# Designing a nanobody against bacterial cytidine deaminase

The target, a bacterial cytidine deaminase: MLINDKVLLQMANDARKNAYCPYSKFPVGAALLCSDGAVFTGVNVENAVNGLSICAERTAIFKAISEGHHDFVKLAVSCASDACRPCGACRQVIFEHAPEIEILMGNPDGSFVRTTIRDLLPEAFERPG

The starting nanobody, numbered sequentially rather than by an antibody scheme: QVQLQESGGGLVQAGGSLRLSCAASGTLYSLNVMGWYRQAPGKEREFVAAIYNDGSTNYADSVKGRFTISRDNAKNTVYLQMNSLKPEDTAVYYCAVLNYNPRRGKSDIYWGQGTQVTVSS

Structure prediction before any mutation:
Amino acid sequence: MLINDKVLLQMANDARKNAYCPYSKFPVGAALLCSDGAVFTGVNVENAVNGLSICAERTAIFKAISEGHHDFVKLAVSCASDACRPCGACRQVIFEHAPEIEILMGNPDGSFVRTTIRDLLPEAFERPG
Amino acid sequence: QVQLQESGGGLVQAGGSLRLSCAASGTLYSLNVMGWYRQAPGKEREFVAAIYNDGSTNYADSVKGRFTISRDNAKNTVYLQMNSLKPEDTAVYYCAVLNYNPRRGKSDIYWGQGTQVTVSS
Repeated sequence: MLINDKVLLQMANDARKNAYCPYSKFPVGAALLCSDGAVFTGVNVENAVNGLSICAERTAIFKAISEGHHDFVKLAVSCASDACRPCGACRQVIFEHAPEIEILMGNPDGSFVRTTIRDLLPEAFERPG
Repeated sequence: QVQLQESGGGLVQAGGSLRLSCAASGTLYSLNVMGWYRQAPGKEREFVAAIYNDGSTNYADSVKGRFTISRDNAKNTVYLQMNSLKPEDTAVYYCAVLNYNPRRGKSDIYWGQGTQVTVSS
């Protein structure tokens, strides 16, 4: 594929400039690689009611789904923290749509820690049969 | 919109060399990736090489050490130097550009029409 891990993380980092985060002051960007090579980015979009805030990972996933993409290969997340981690709610949404996805947790210097959603959310909730 | 035009294909004997070129026209955003794919008869299109804005490169294992990708940013042109060619390298070679639009938060991939490379034994 044309996209490598470094460029995917760079897309996530560039995207975070568009974050709406007046409450946390903590911009997060995400870049979602689809199996056909398409990339969708997302940023956190906060609300005064915390439960209405949407994380970067969810905005990227929901954008991709709304445009008809369902096969996700890799997700990069960028923020000011080392090994930028999805929050628990985002881990559940990621698992719902891509239980085998690789996740790149970006460092501020442009390097990253590689993991999977299964490692980040062991024994994830699934609806019983 | 981005349009791509490949050139430089042809017939060459095994062990020989060819240089492919691909000129991109249209709007390229600052974050883009230029590269090459190839498709042999009866096979799926496969990745060959990519070059990024910072000059770093990525190659398929089957071409490492034999192929070299480069780009001229002033001309928006990507090159593929193919050395030590083998009959297995026979394929149509497609230029590809991934162009990331930061306003849309989406990438698009553009393809050339392809150029034939035939390596005779």

All structures and effects on binding described here are inferred by computation, not observed in experiments.

## 1. What do p.Ala96Phe and p.Tyr100Leu do?

In the starting binder, our first template, Ala96 rests against target Leu2, while Tyr100 touches target Met11 and Thr41 and hydrogen-bonds to the latter. The mutant is predicted to bind far worse. It has no reliable bound pose, so neither substitution can be singled out.

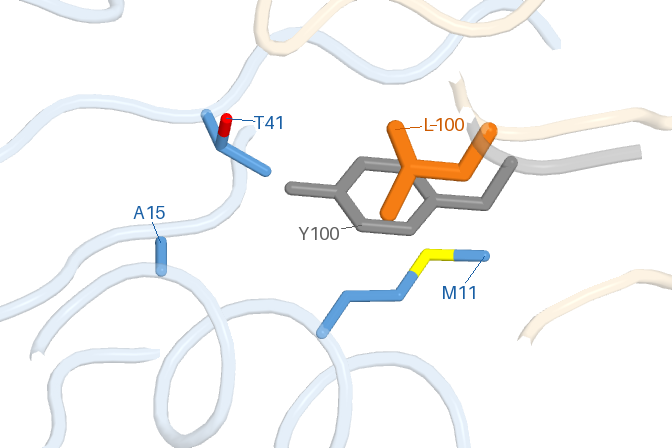
Binder p.Tyr100Leu near target Met11, Ala15 and Thr41, with the old side chain gray, the new one orange and target residues blue. Each close-up shows one of several predicted models, with close polar atoms joined by dashes; the discussion ignores those that don't recur across predictions.

## 2. How do p.Gly105Phe and p.Lys106Arg fare?

In CDR3, binder Gly105 hydrogen-bonds through its backbone to target Thr41, and Lys106 lies against target Phe40 and forms a salt bridge with Glu67. The modelled interface deteriorates. Arginine keeps lysine's contacts, while phenylalanine touches target Asn18, Thr41 and Lys63 but loses a bond to Thr41. Its bulk may strain the loop, though either substitution could be responsible.

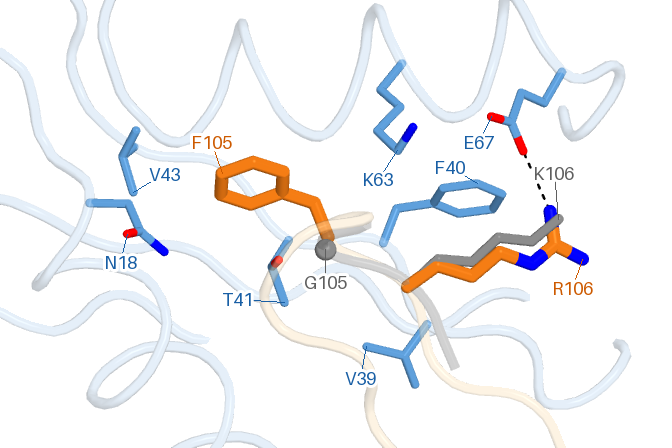
Binder p.Gly105Phe and p.Lys106Arg near target Asn18, Phe40, Thr41, Lys63 and Glu67.

## 3. What follows from p.Val33Met and p.Ile109Phe?

Binder Val33, in CDR1, meets target Leu2 and Val7, and Ile109, in CDR3, grazes target Asp36. The pair is predicted to be very harmful. No dependable pose emerges; one or both larger side chains may lack room.

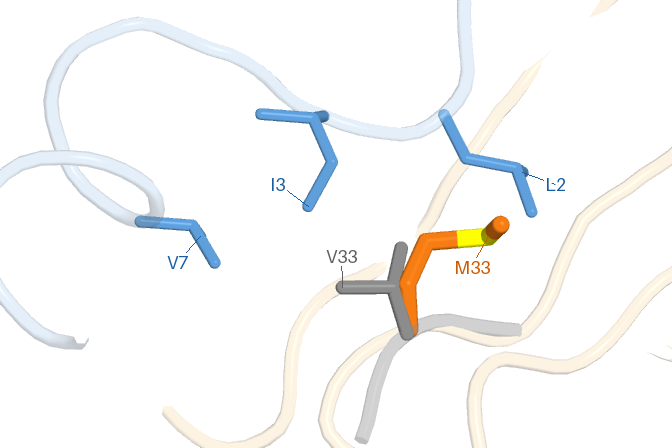
Binder p.Val33Met, overlaid on the template's pose, near target Leu2, Ile3 and Val7.

## 4. What does p.Leu31Asp do?

Binder Leu31, in CDR1, lies against Gln10 and Met11 on a target helix. The substitution is predicted to be harmless, without benefit, and the template stays. Aspartate makes no lasting target contact, suggesting that leucine's packing here contributes little.

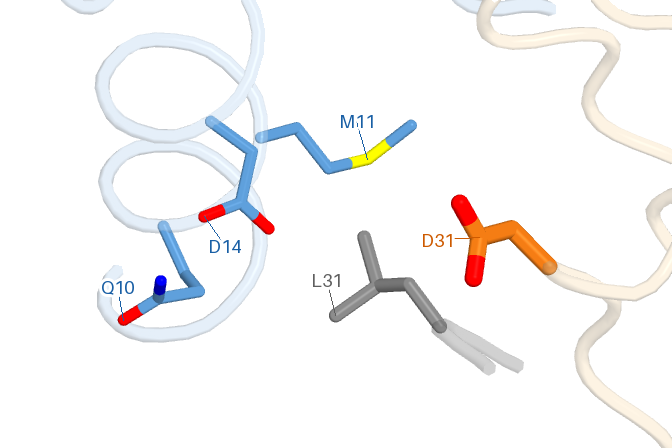
Binder p.Leu31Asp near target Gln10, Met11 and Asp14.

## 5. How does p.Ser107Ala fare?

Binder Ser107, in CDR3, sits against Val39 on a target strand, bonding to its backbone through both backbone and hydroxyl. The modelled interface improves, and this mutant becomes the template. Alanine keeps the backbone pairing and packs against target Met11 as well as Val39, while binder Leu31 and Tyr100 now reach target Asp14. A methyl group probably suits these nonpolar neighbours better than a hydroxyl, which must shed water to be buried.

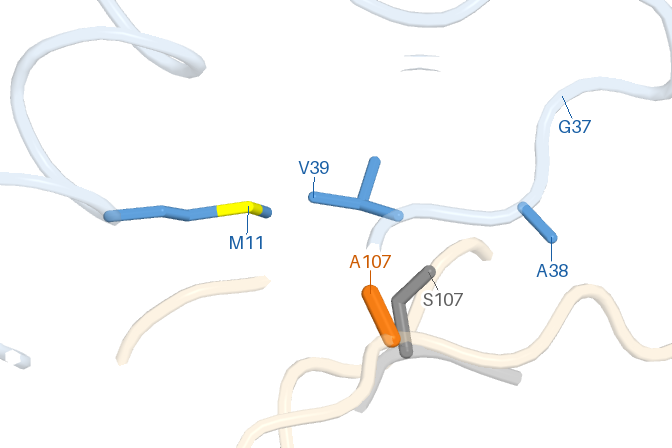
Binder p.Ser107Ala near target Met11 and Val39.

## 6. What happens with p.Tyr52Ser and p.Gly105Glu?

Binder Tyr52, in CDR2, hydrogen-bonds to the backbone of target Leu2 and covers Asn4 and Val7. The backbone of binder Gly105 bonds to target Thr41 and Lys63. This mutant is expected to be a weaker binder. Glutamate keeps glycine's bonds and adds one to target Asn18, but serine only brushes target Val7. Losing tyrosine is the likelier cause, although the effects are not separated.

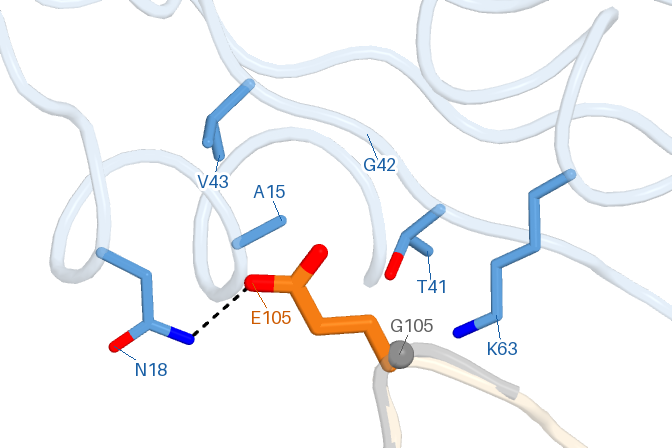
Binder p.Gly105Glu near target Asn18, Thr41 and Lys63.

## 7. What does p.Tyr52Phe do?

This substitution removes only the hydroxyl with which binder Tyr52 bonds to the backbone of target Leu2. It is predicted to be harmful. The ring still meets target Val7, but the bond and the Asn4 contact disappear, as does packing on target Asp14 elsewhere. The hydroxyl probably anchors the ring.

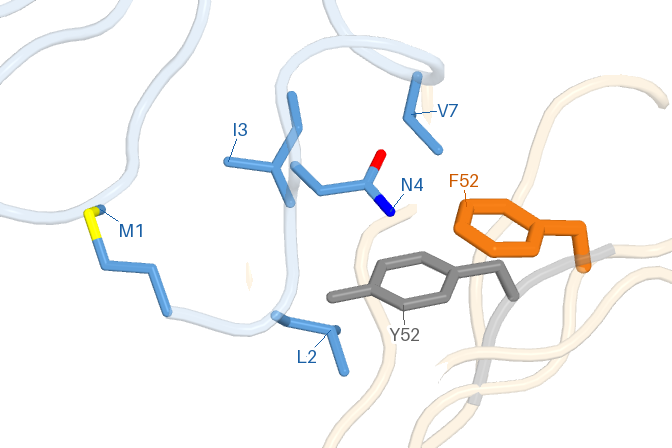
Binder p.Tyr52Phe near target Leu2, Asn4 and Val7.

## 8. How do p.Asn53Ile and p.Ile109Thr fare?

Binder Asn53, in CDR2, has no stable target contact, while Ile109 leans on target Gly37. The mutant is predicted to bind better, and both substitutions enter the template. Binder Ile53 also lacks a steady partner, and Thr109 merely skims target Leu2. The contacts do not explain the gain, and neither substitution alone can take the credit.

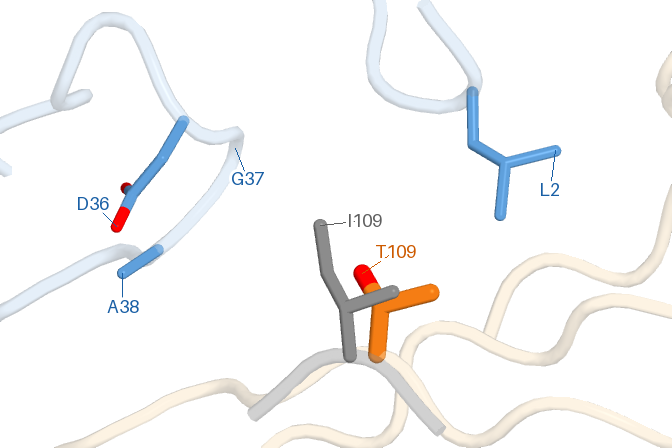
Binder p.Ile109Thr near target Leu2, Asp36 and Gly37.

## 9. What follows from p.Pro102Tyr?

Binder Pro102, in CDR3, is only just in reach of target Asp14 and Asn18. The modelled interface deteriorates. The tyrosine's backbone bonds to target Asn18, but binder Leu31 loses contact with target Asp14. The large ring may be awkward to accommodate beside this helix.

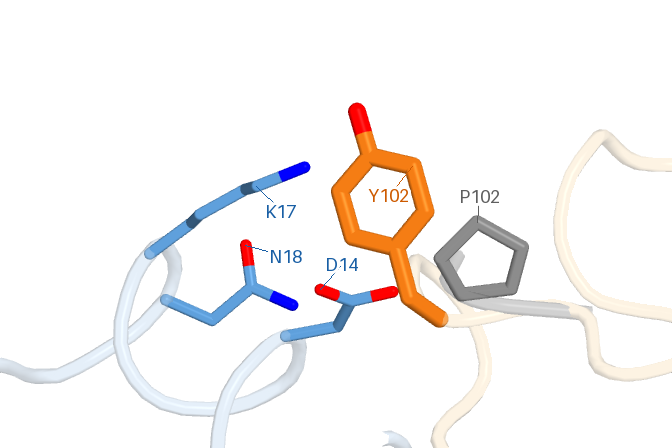
Binder p.Pro102Tyr near target Asp14, Lys17 and Asn18.

## 10. What happens with p.Pro102Asn?

The same binder proline, lightly touching target Asp14 and Asn18, now becomes a small polar residue. Predicted binding is essentially unchanged, so the template keeps proline. Asparagine hydrogen-bonds to both target residues, and binder Leu98 gains contact with target Met11. The new bonds may only repay the cost of displacing water.

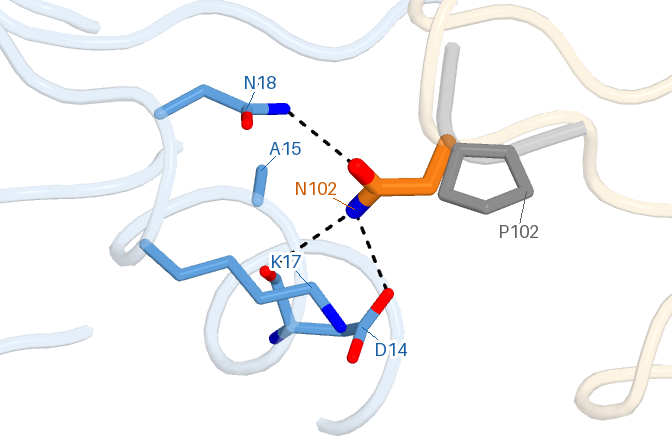
Binder p.Pro102Asn near target Asp14 and Asn18.

## 11. What do p.Asp54Glu and p.Gly105Ser do?

Binder Asp54, in CDR2, forms a salt bridge with target Lys6, and binder Gly105 bonds to target Thr41. Together the substitutions are predicted to be harmful. The salt bridge survives, and serine touches target Thr41 and Lys63, keeping the backbone pairing but losing another bond to Thr41. The loop may prefer glycine's flexibility, though the longer acid could also be at fault.

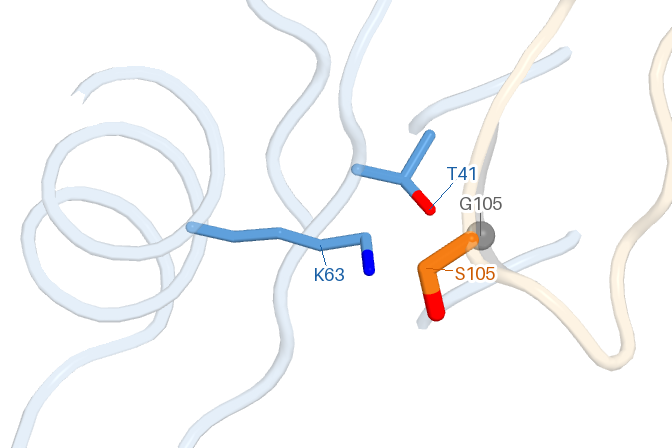
Binder p.Gly105Ser near target Thr41 and Lys63.

## 12. How does p.Ala107Glu fare?

Binder Ala107 nestles against target Met11 and Val39, pairing backbones with the latter. The mutant is expected to be a much weaker binder. Glutamate still touches both and bonds to Val39, but the backbone pairing is gone. Other losses include the bond from binder Tyr100 to target Thr41. A long, charged side chain in this nonpolar spot probably pushes CDR3 out of register.

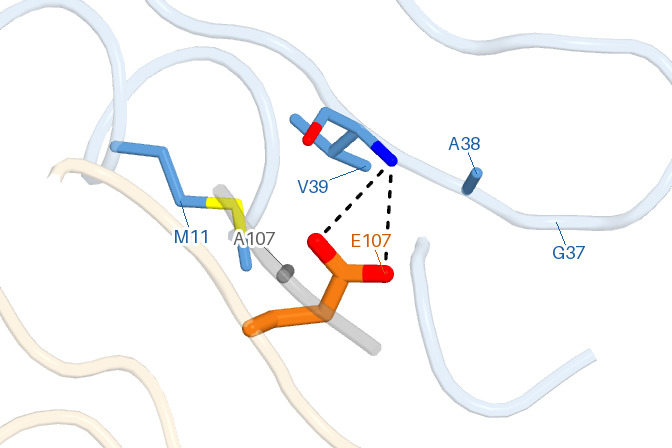
Binder p.Ala107Glu near target Met11 and Val39.

## 13. What follows from p.Tyr100His?

Binder Tyr100 spans target Met11, Asp14 and Thr41, hydrogen-bonding to the last. The mutant is predicted to bind worse. Histidine keeps these partners, touches target Ala15 and adds a bond to Asp14, although binder Gly105 loses a bond to target Thr41. The mostly richer contacts offer no clear explanation.

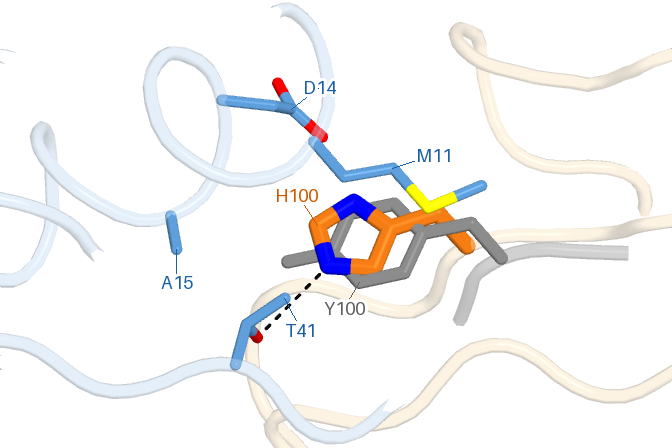
Binder p.Tyr100His near target Met11, Asp14, Ala15 and Thr41.

## 14. What does p.Ala50Glu do?

Binder Ala50, in CDR2, helps enclose target Leu2. The modelled interface deteriorates sharply. No trustworthy pose remains, plausibly because glutamate brings bulk and charge into a snug hydrophobic pocket.

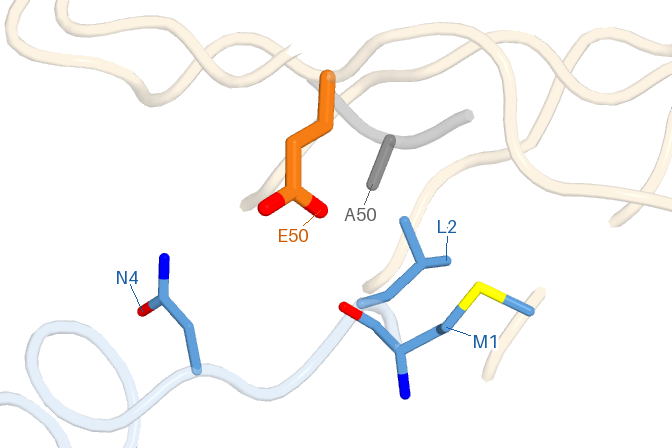
Binder p.Ala50Glu near target Met1, Leu2 and Asn4.

## 15. What happens with p.Tyr52Met and p.Leu98Thr?

Binder Tyr52 engages target Leu2, Asn4 and Val7, while Leu98, in CDR3, rests on target Ile3. The pair is predicted to be harmful. Methionine lies along target Lys6, Val7 and Gln10 without bonding to Leu2, and threonine still meets target Ile3. The missing bond would fit the other Tyr52 mutants, but threonine may contribute too.

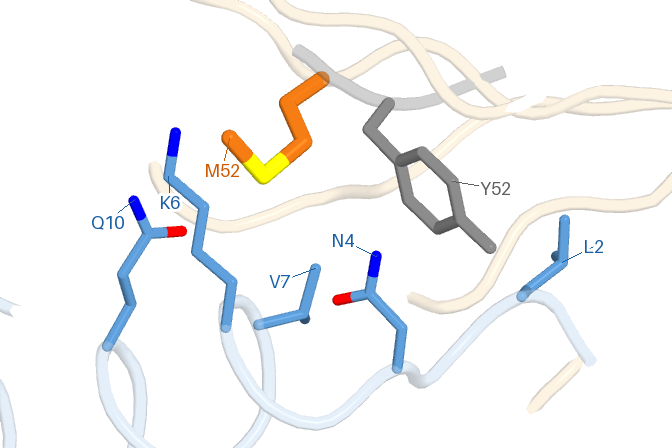
Binder p.Tyr52Met near target Leu2, Lys6, Val7 and Gln10.

## What does this target want from a binder?

The best design carries p.Asn53Ile, p.Ser107Ala and p.Ile109Thr. It has a confidently modelled interface and is predicted to bind far better than the starting nanobody.

Its sequence: QVQLQESGGGLVQAGGSLRLSCAASGTLYSLNVMGWYRQAPGKEREFVAAIYIDGSTNYADSVKGRFTISRDNAKNTVYLQMNSLKPEDTAVYYCAVLNYNPRRGKADTYWGQGTQVTVSS

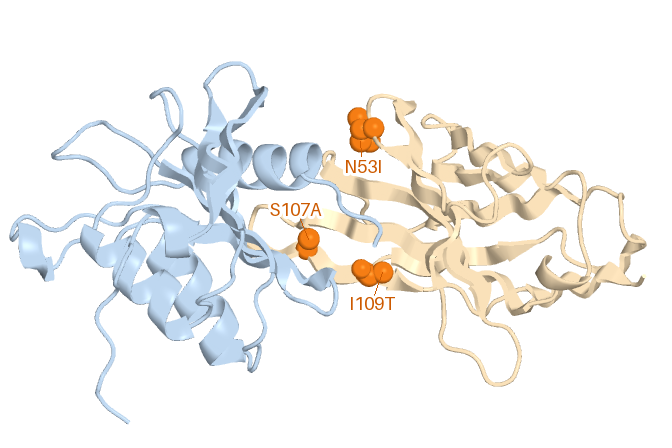
The final complex, with the target pale blue, the binder pale orange and side chains that differ from the start as orange spheres.

The predictions favor a hydrophobic pocket for target Leu2, built from binder Val33, Ala50 and the framework residues Tyr37 and Phe47. Nearby, binder position 52 does best as tyrosine, whose hydroxyl reaches the target backbone. Binder Leu98 covers target Ile3, and binder Asp54 pairs with target Lys6.

They also favor CDR3 pairing its backbone with target Val39 and Thr41. Binder position 107 does best with small, nonpolar alanine, and position 100 with tyrosine, while Lys106 supplies a positive charge for target Glu67. Glycine looks safest at binder position 105, though it is never replaced alone. Binder position 31 tolerates aspartate, and 102 accepts asparagine but not tyrosine.

The models argue against long, charged side chains at binder positions 50 and 107, against removing the Tyr52 hydroxyl, and against assuming that extra contacts mean better predicted binding.